The target was a GNAT family acetyltransferase from Termititenax.

Target sequence: MPELKGENIYLEIVKPQDIALVRSWSIKTRDSFFLNNSTLMISTDDLSLFISSLNHKFYLIYDRAERPLGVLLFSNIHNPRRTAEVALTMQPSRNNTKLLREALETALTHLFKKTNLEKFYCHCLTHEEELKKVLLDCYFKKEGQFREHLFYHNKFHDQEVWSLRKEDYYQ

Starting nanobody, numbered sequentially like the target: QVQLQESGGGLVQAGGSLRLSCAASGNISEFYKLGWYRQAPGKEREFVAGIIQDLIVYADSVKGRFTISRDNAKNTVYLQMNSLKPEDTAVYYCAARLLSSTERYWGQGTQVTVSS

The two are predicted to dock like this:
């Protein structure tokens, strides 16, 4: 049974056996998800501890044909601050920002209902235009950026911070 | 092809109450988001209150004064407006949206005028 269900997608909690699939997506792209969550690339045992933590929610997104579309990771869930981080990536060969947007909204509404969270934030690279479209369609706003915050491909890159307040989400 | 029709607007004195209704031509239980918005003359439309599934949200300016509700059997969304203020004067719009889409269906609006 799916953990969460939308109209055209459903979400399951990522299991250790799913990680090889998720890692395979990093071969074609080195996006903000993989750069900022490198511990997911190290070991399956560490992942099992990570998945069982109450401070994380890691979802694999499926379409109606049971095909994997991408992942959503909610992390740093901090009840006293009422904040959490979200990161997401798409399967490279199945670019469908409409379905990713639906999956993100499904998860956000669930978490706003089941927690006292008031704000989500997401880090992205400046050039990740498809990710930024999904964030915009879920009412995220660019809040700022960290100059030269990520080093990869022998170069420093800026990292943008996008955030969603609960009040903005329901507009 | 869903049609939304607002009713219940009118003229009321400050401190008074009104109840707005939004009748839908289709089954409102199919919509992911249902909500009320308002637009005062010369201003942008603003969110007032909404229902996302069973989660209810209010704009700060109306919390404690307005109550949104729905009756799925009647395919109707309500906005109970109490302790009305002149700044609540606006055209009030009902809106509905599916989870699979970012676009809303809109009603034609109903005028609410609050006199001092």
């Amino acid at each position: 049974m799916p953990e969460l269900k939308g109209e055209n997608i459903y979400l399951e909690i990522v299991k250790p056996q799913d990680i090889a699939l998720v890692r395979s997506w990093s071969i074609k792209t080195r996006d903000s998800f993989f750069l900022n969550n490198s511990t997911l690339m190290i070991s399956t045992d560490d992942l099992s501890l990570f998945i069982s933590s109450l401070n994380h929610k890691f979802y694999l997104i499926y379409d109606r044909a049971e095909r994997p579309l991408g992942v959503l990771l909610f992390s740093n869930i901090h009840n006293p601050r009422r904040t959490a981080e979200v990161a997401l990536t798409m399967q490279p060969s199945r670019n469908n920002t409409k379905l990713l947007r639906e999956a993100l909204e499904t998860a956000l509404t669930h978490l706003f209902k089941k927690t006292n969270l008031e704000k989500f934030y997401c880090h992205c690279l400046t050039h990740e235009e498809e990710l930024k479209k999904v964030l915009l369609d879920c009412y995220f706003k660019k809040e700022g950026q960290f100059r030269e915050h990520l080093f990869y491909h022998n170069k420093f890159h800026d990292q943008e911070v996008w955030s969603l307040r609960k009040e903005d989400y329901y507009q | 092809q869903v049609q939304l029709q607002e009713s219940g607007g009118g003229l009321v004195q400050a401190g008074g109450s009104l109840r707005l209704s939004c009748a839908a031509s289709g089954n409102i239980s199919e919509f992911y988001k249902l909500g009320w918005y308002r637009q005062a003359p010369g201003k942008e439309r603003e969110f007032v209150a909404g229902i996302i599934q069973d989660l209810i949200v209010y704009a700060d300016s109306v919390k404690g004064r307005f109550t949104i509700s729905r009756d799925n059997a009647k395919n109707t969304v309500y906005l109970q407006m109490n302790s009305l203020k002149p700044e609540d004067t606006a055209v009030y719009y009902c809106a509905a949206r599916l989870l699979s889409s970012t676009e809303r269906y809109w009603g034609q609006g109903t005028q609410v005028t609050v006199s001092s």

All structures and binding effects described here were computed and would need experimental confirmation.

## Variant 1: E30S

The first change replaced the binder's Glu30, a CDR1 residue with no steady target contact, with serine. The predicted interface was about as stable as before. Ser30 made no steady contact either, and the starting design remained the parent.

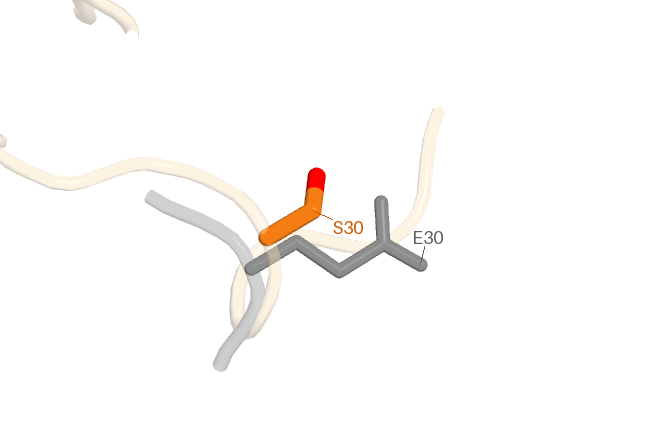
E30S, with no target residue close enough to draw; in the close-ups, old side chains are gray, new ones orange and target residues blue. These views use one predicted model apiece and draw its polar contacts as dashes; some don't hold up in repeat predictions, and the text doesn't count them.

## Variant 2: Y32F

Tyr32 in CDR1 packed against the target's helical Glu105 and Thr109 and hydrogen-bonded to Thr109. Y32F was predicted to leave the binder about as potent as the parent, and was not retained. Phenylalanine kept the packing but lost the hydrogen bond, suggesting that the ring mattered more than its hydroxyl.

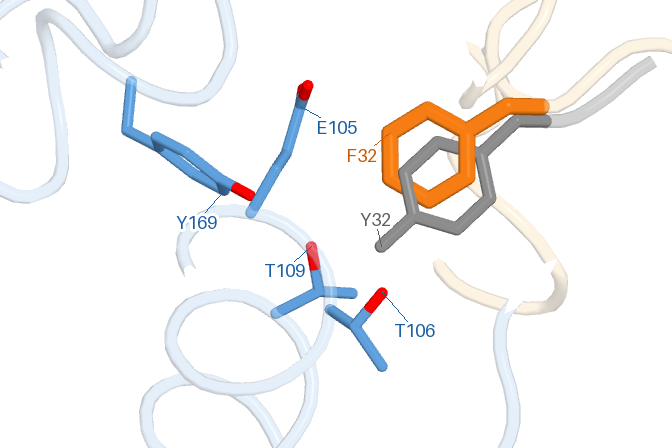
Y32F beside target Glu105, Thr106, Thr109 and Tyr169.

## Variant 3: S100L

Ser100 in CDR3 lay against Glu7, in a target loop, and hydrogen-bonded to it. Predicted affinity for the S100L variant fell sharply. No reliable binding arrangement emerged, perhaps because leucine is bulkier and has no hydroxyl to offer the glutamate.

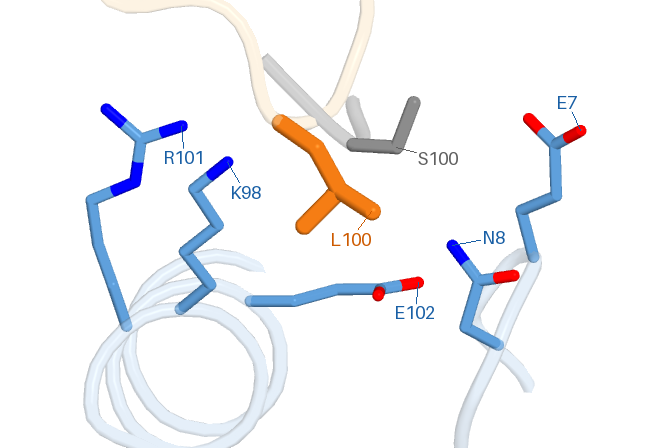
S100L near target Glu7, Asn8, Arg101 and Glu102.

## Variant 4: L99Y

Leu99 in CDR3 packed against the target's Gly6, Glu102 and Glu105, while its backbone hydrogen-bonded to Arg101. After L99Y, the modelled interface was far less stable. The binder could not be placed with confidence, and the aromatic ring may have been a poor fit between the target's loop and helix.

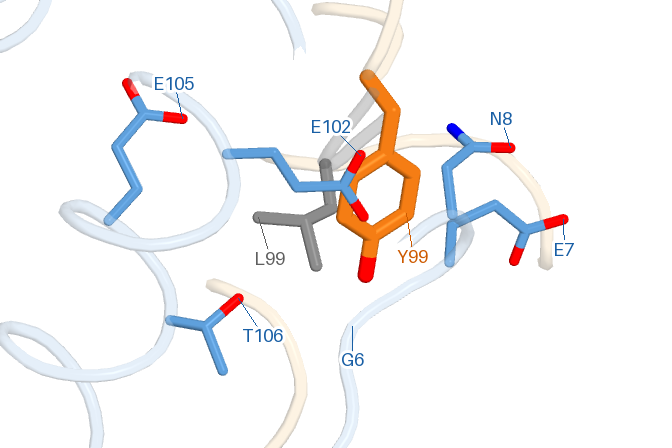
L99Y among target Gly6, Glu7, Glu102 and Glu105.

## Variant 5: L55P

Leu55 in CDR2 rested on the target's Lys113 and Tyr170. L55P was expected to render the binder much less potent than the parent. Its position on the target became uncertain, plausibly because proline both shortens the hydrophobic side chain and constrains the backbone.

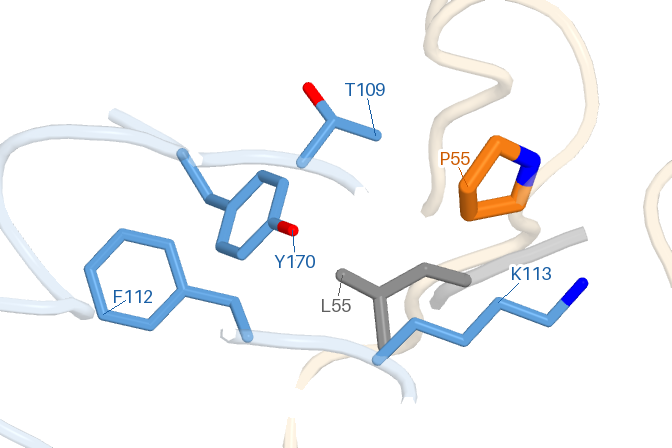
L55P near target Phe112, Lys113 and Tyr170.

## Variant 6: S101Q

Ser101 in CDR3 only grazed the target's Arg101. Predicted affinity for the S101Q variant stayed about the same, and the parent was kept. Glutamine remained just as peripheral, although the binder's Arg104 lost its hydrogen bond to target Tyr139.

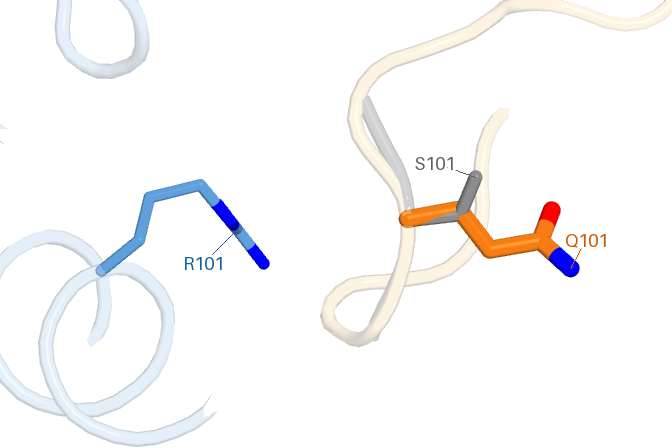
S101Q beside target Arg101.

## Variant 7: R104E

Arg104 in CDR3 hydrogen-bonded to the target's Tyr139 and to the backbone of Gln171. The computed interface after R104E was much less stable, with no dependable placement of the binder. Glutamate is shorter and cannot replace arginine as a hydrogen-bond donor, and its charge probably suited this acidic surface poorly.

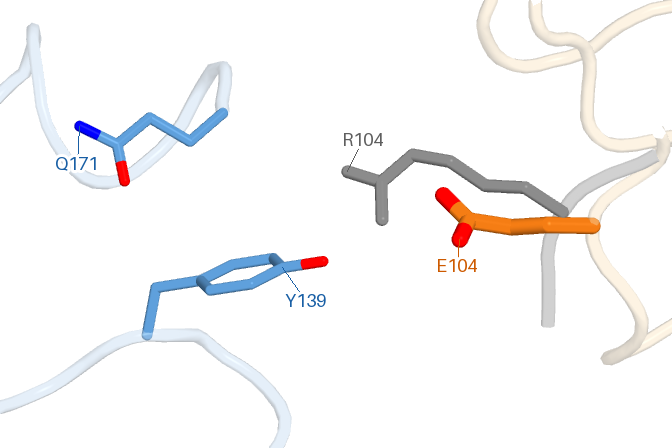
R104E superposed on the parent's pose, with target Tyr139 and Gln171.

## Variant 8: R97V

Arg97 in CDR3 formed a salt bridge with the target's Glu105, while lying near the like-charged Arg101. R97V was predicted to make the binder far less potent, and no convincing complex was obtained. The salt bridge was probably worth more than any repulsion that valine relieved.

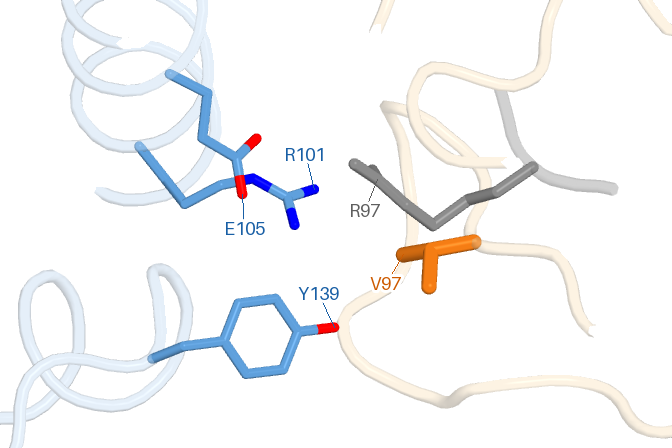
R97V near target Arg101, Glu105 and Tyr139.

## Variant 9: L99I

L99I substituted an isomer for the leucine that packed against target Gly6, Glu102 and Glu105. Predicted affinity was essentially unchanged, and the parent stood. Isoleucine touched Glu7 instead of Gly6 and kept the other contacts, though the binder's Arg104 lost its bond to Tyr139. An aliphatic side chain of the same size apparently sufficed.

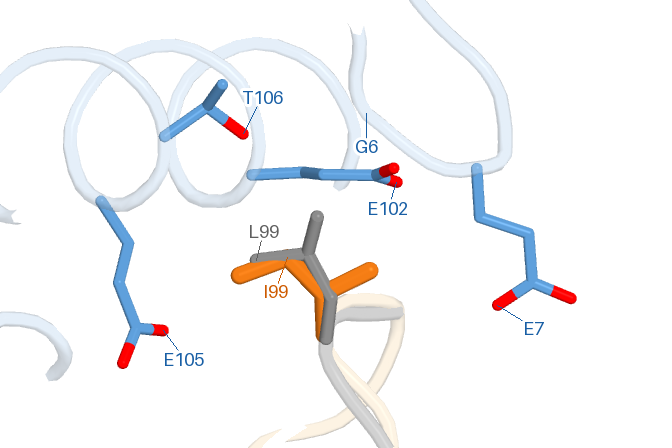
L99I among target Gly6, Glu7, Glu102 and Glu105.

## Variant 10: V57G

Valine at position 57 of CDR2 packed against the target's Tyr170. After V57G the modelled interface was more stable, and this variant became the parent.

Glycine scarcely reached Tyr170, but contacts shifted elsewhere. The binder's Phe31 now packed against target Gly6 and Glu7, and its Lys33 against Tyr169. Its Tyr32 lost the packing on Glu105 and the bond to Thr109, and its Ile52 left Tyr170. Removing the side chain may have let the binder settle differently, although these exchanges do not clearly explain the gain.

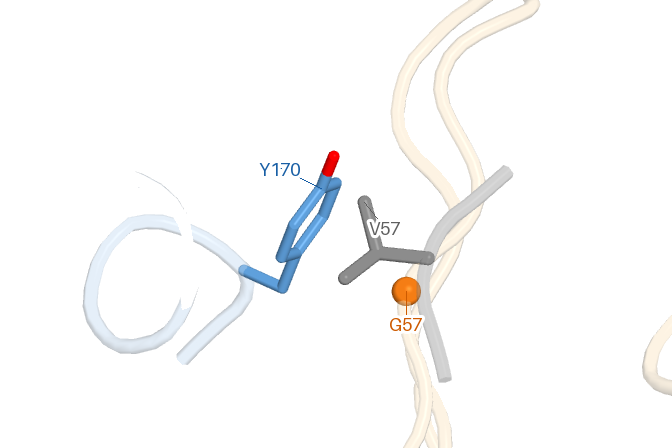
V57G beside target Tyr170.

## Variant 11: L99Y

L99Y was next tested in the Gly57 parent, where Leu99 packed against target Glu105 and bonded through its backbone to Arg101. The change was predicted to render the binder much less potent.

Tyrosine kept the backbone bond, packed against Gly6, Glu7 and Glu102, and hydrogen-bonded to Thr106. The binder's Tyr32 recovered its contacts, but Phe31 left the target loop, and Lys33 traded a salt bridge with Glu105 for a bond to the Tyr170 backbone. The new contacts evidently did not compensate, consistent with a ring being awkward here.

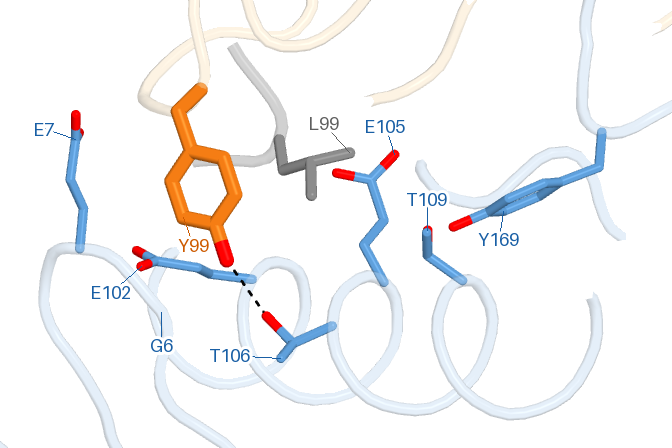
L99Y among target Gly6, Glu7, Glu102, Glu105 and Thr106.

## Variant 12: S100R

In this parent, Ser100 hydrogen-bonded to target Glu7, packed against Glu102 and bonded through its backbone to Arg101. Predicted affinity for the S100R variant dropped steeply, and its placement was unreliable. Arginine might have complemented the glutamates, but was probably too large for the site.

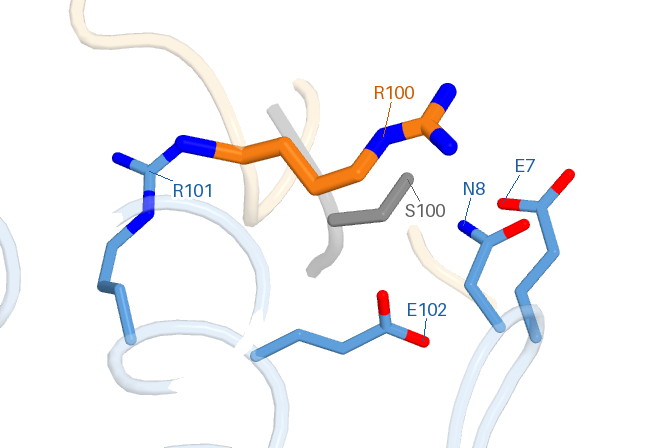
S100R near target Glu7, Asn8, Arg101 and Glu102.

## Variant 13: L55W

The binder's Leu55 now packed against the target's helical Phe112 and Lys113. The computed interface after L55W was far less stable, with no well-defined binding mode. Taken with the proline result, this suggested that the site required leucine's size and shape rather than hydrophobicity alone.

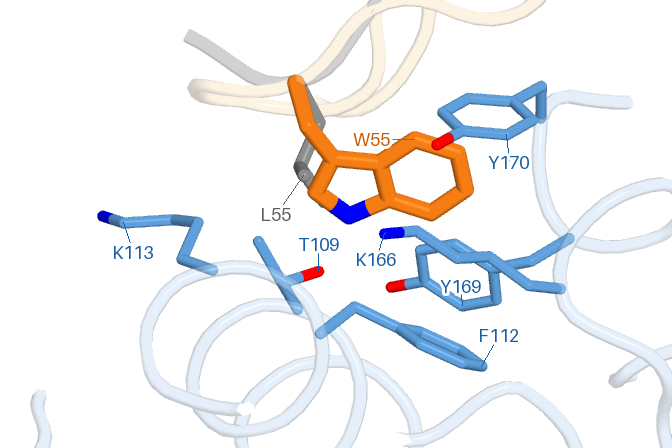
L55W superposed on the parent's pose, with target Phe112, Lys113 and Tyr170.

## Variant 14: G57N

The binder's Gly57 made only glancing contact with target Tyr170. G57N was expected to leave the binder far less potent than the parent, and yielded no trustworthy complex. Since glycine had also outperformed valine, the position seemed to benefit from free space or backbone flexibility.

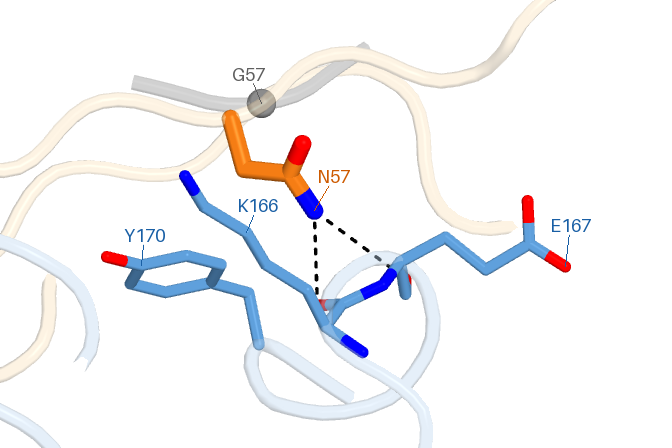
G57N near target Lys166, Glu167 and Tyr170.

## Variant 15: G50R

Gly50 in CDR2 likewise only brushed the target's Tyr170. Predicted affinity for the G50R variant went down markedly, and the binder found no clear position. A long, charged side chain may have crowded the end of the target chain.

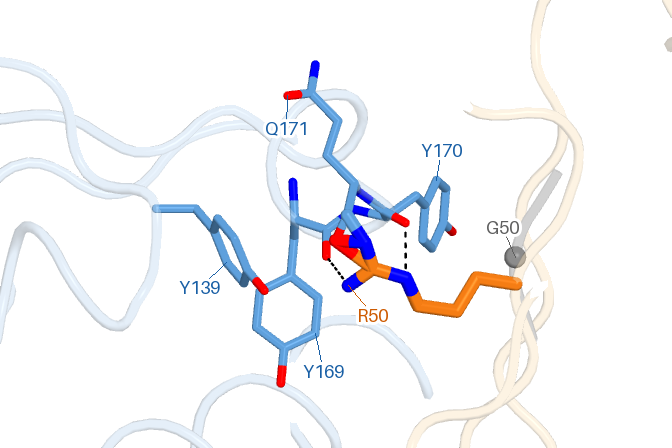
G50R near target Tyr139, Tyr169, Tyr170 and Gln171.

## Variant 16: S100I

S100I put a branched hydrocarbon in place of the serine that contacted target Glu7, Arg101 and Glu102. The modelled interface was much less stable, and its geometry was uncertain. Like leucine and arginine, isoleucine is larger than serine and lacks its hydroxyl, so either difference could have been responsible.

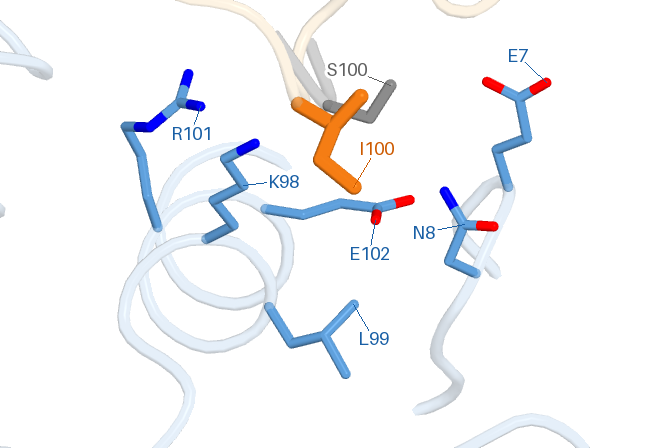
S100I near target Glu7, Asn8, Arg101 and Glu102.

## Variant 17: E30S

E30S was repeated in the Gly57 parent, where the binder's Glu30 still had no steady target contact. This time it was predicted to render the binder far more potent, and the variant became the parent.

Ser30 made no steady contact either. However, the binder's Tyr32 regained its packing on Glu105 and its bond to Thr109, and Lys33 packed against Tyr170. Phe31 left Gly6 and Glu7, and Lys33 lost its salt bridge with Glu105. Similar shifts had accompanied L99Y in variant 11, so they alone did not explain the gain. Removing a negative charge may have helped indirectly, but the benefit appeared only alongside Gly57.

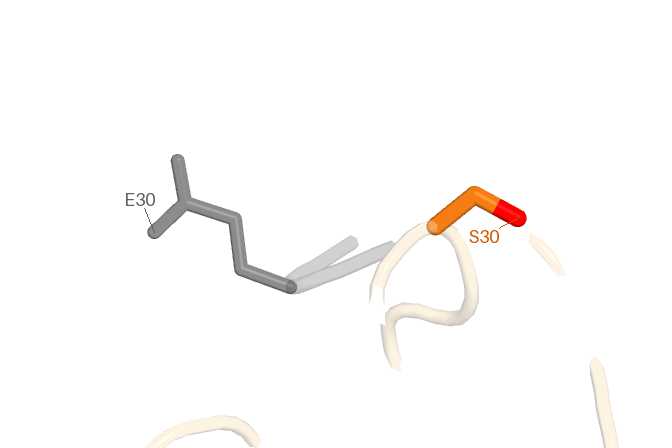
E30S, with the earlier binder superposed on the new pose and no target residue close enough to draw.

## Variant 18: L99V

The binder's Leu99 now packed against target Gly6, Glu7, Glu102 and Glu105, with backbone bonds to Glu7 and Arg101. Predicted affinity for the L99V variant fell sharply.

Valine retained only the packing on Glu7 and Glu102 and the bond to Arg101. Elsewhere in the binder, Ser100 lost its bond to Glu7 and Tyr37 its packing on Gln171, while Lys33 gained a bond to Tyr139 and Asp60 moved away from the like-charged Glu167. Valine was probably too short to span the site.

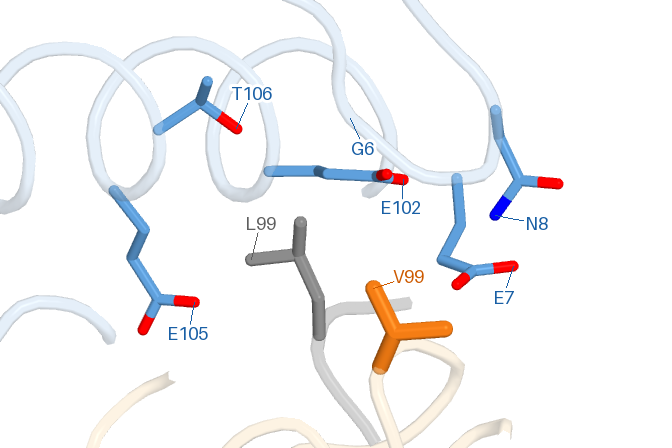
L99V among target Gly6, Glu7, Glu102 and Glu105.

## What the predictions favored

The best design was variant 17, which carried V57G and E30S and was predicted to bind far better than the starting nanobody.

Final sequence: QVQLQESGGGLVQAGGSLRLSCAASGNISSFYKLGWYRQAPGKEREFVAGIIQDLIGYADSVKGRFTISRDNAKNTVYLQMNSLKPEDTAVYYCAARLLSSTERYWGQGTQVTVSS

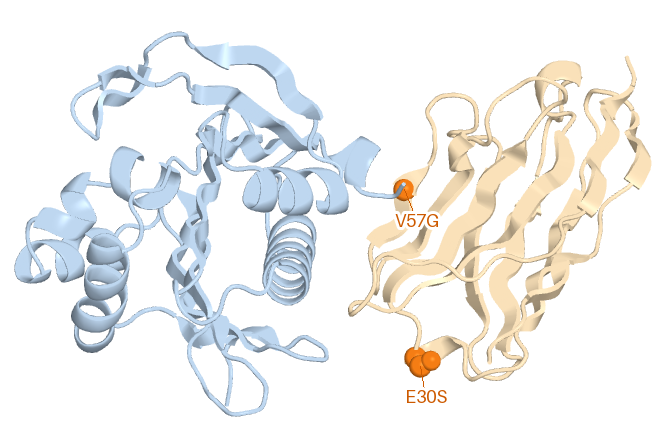
The final complex, with the target pale blue, the binder pale orange and side chains differing from the start as orange spheres.

In the models, CDR3 carried much of the interface. The predictions favored a leucine-sized aliphatic residue at 99, bridging the target's Gly6–Glu7 loop and its helix, and a small serine at 100 to bond with Glu7. They also favored arginine at 97 for the salt bridge with Glu105, and at 104 for hydrogen bonds to Tyr139 and Gln171.

Outside CDR3, an aromatic ring at 32 covered target Glu105 and Thr109, and leucine at 55 fitted against Phe112, Lys113 and Tyr170. The binder's Asp54 paired with Lys113, while Lys33, Tyr37, Phe47 and Ile52 held the target's last residues, although none of these was varied. Glycine was preferred at 50 and 57, and serine at 30 once Gly57 was present.

The predictions argued against replacing either arginine, enlarging positions 50, 57 or 100, placing tyrosine or valine at 99, or placing proline or tryptophan at 55.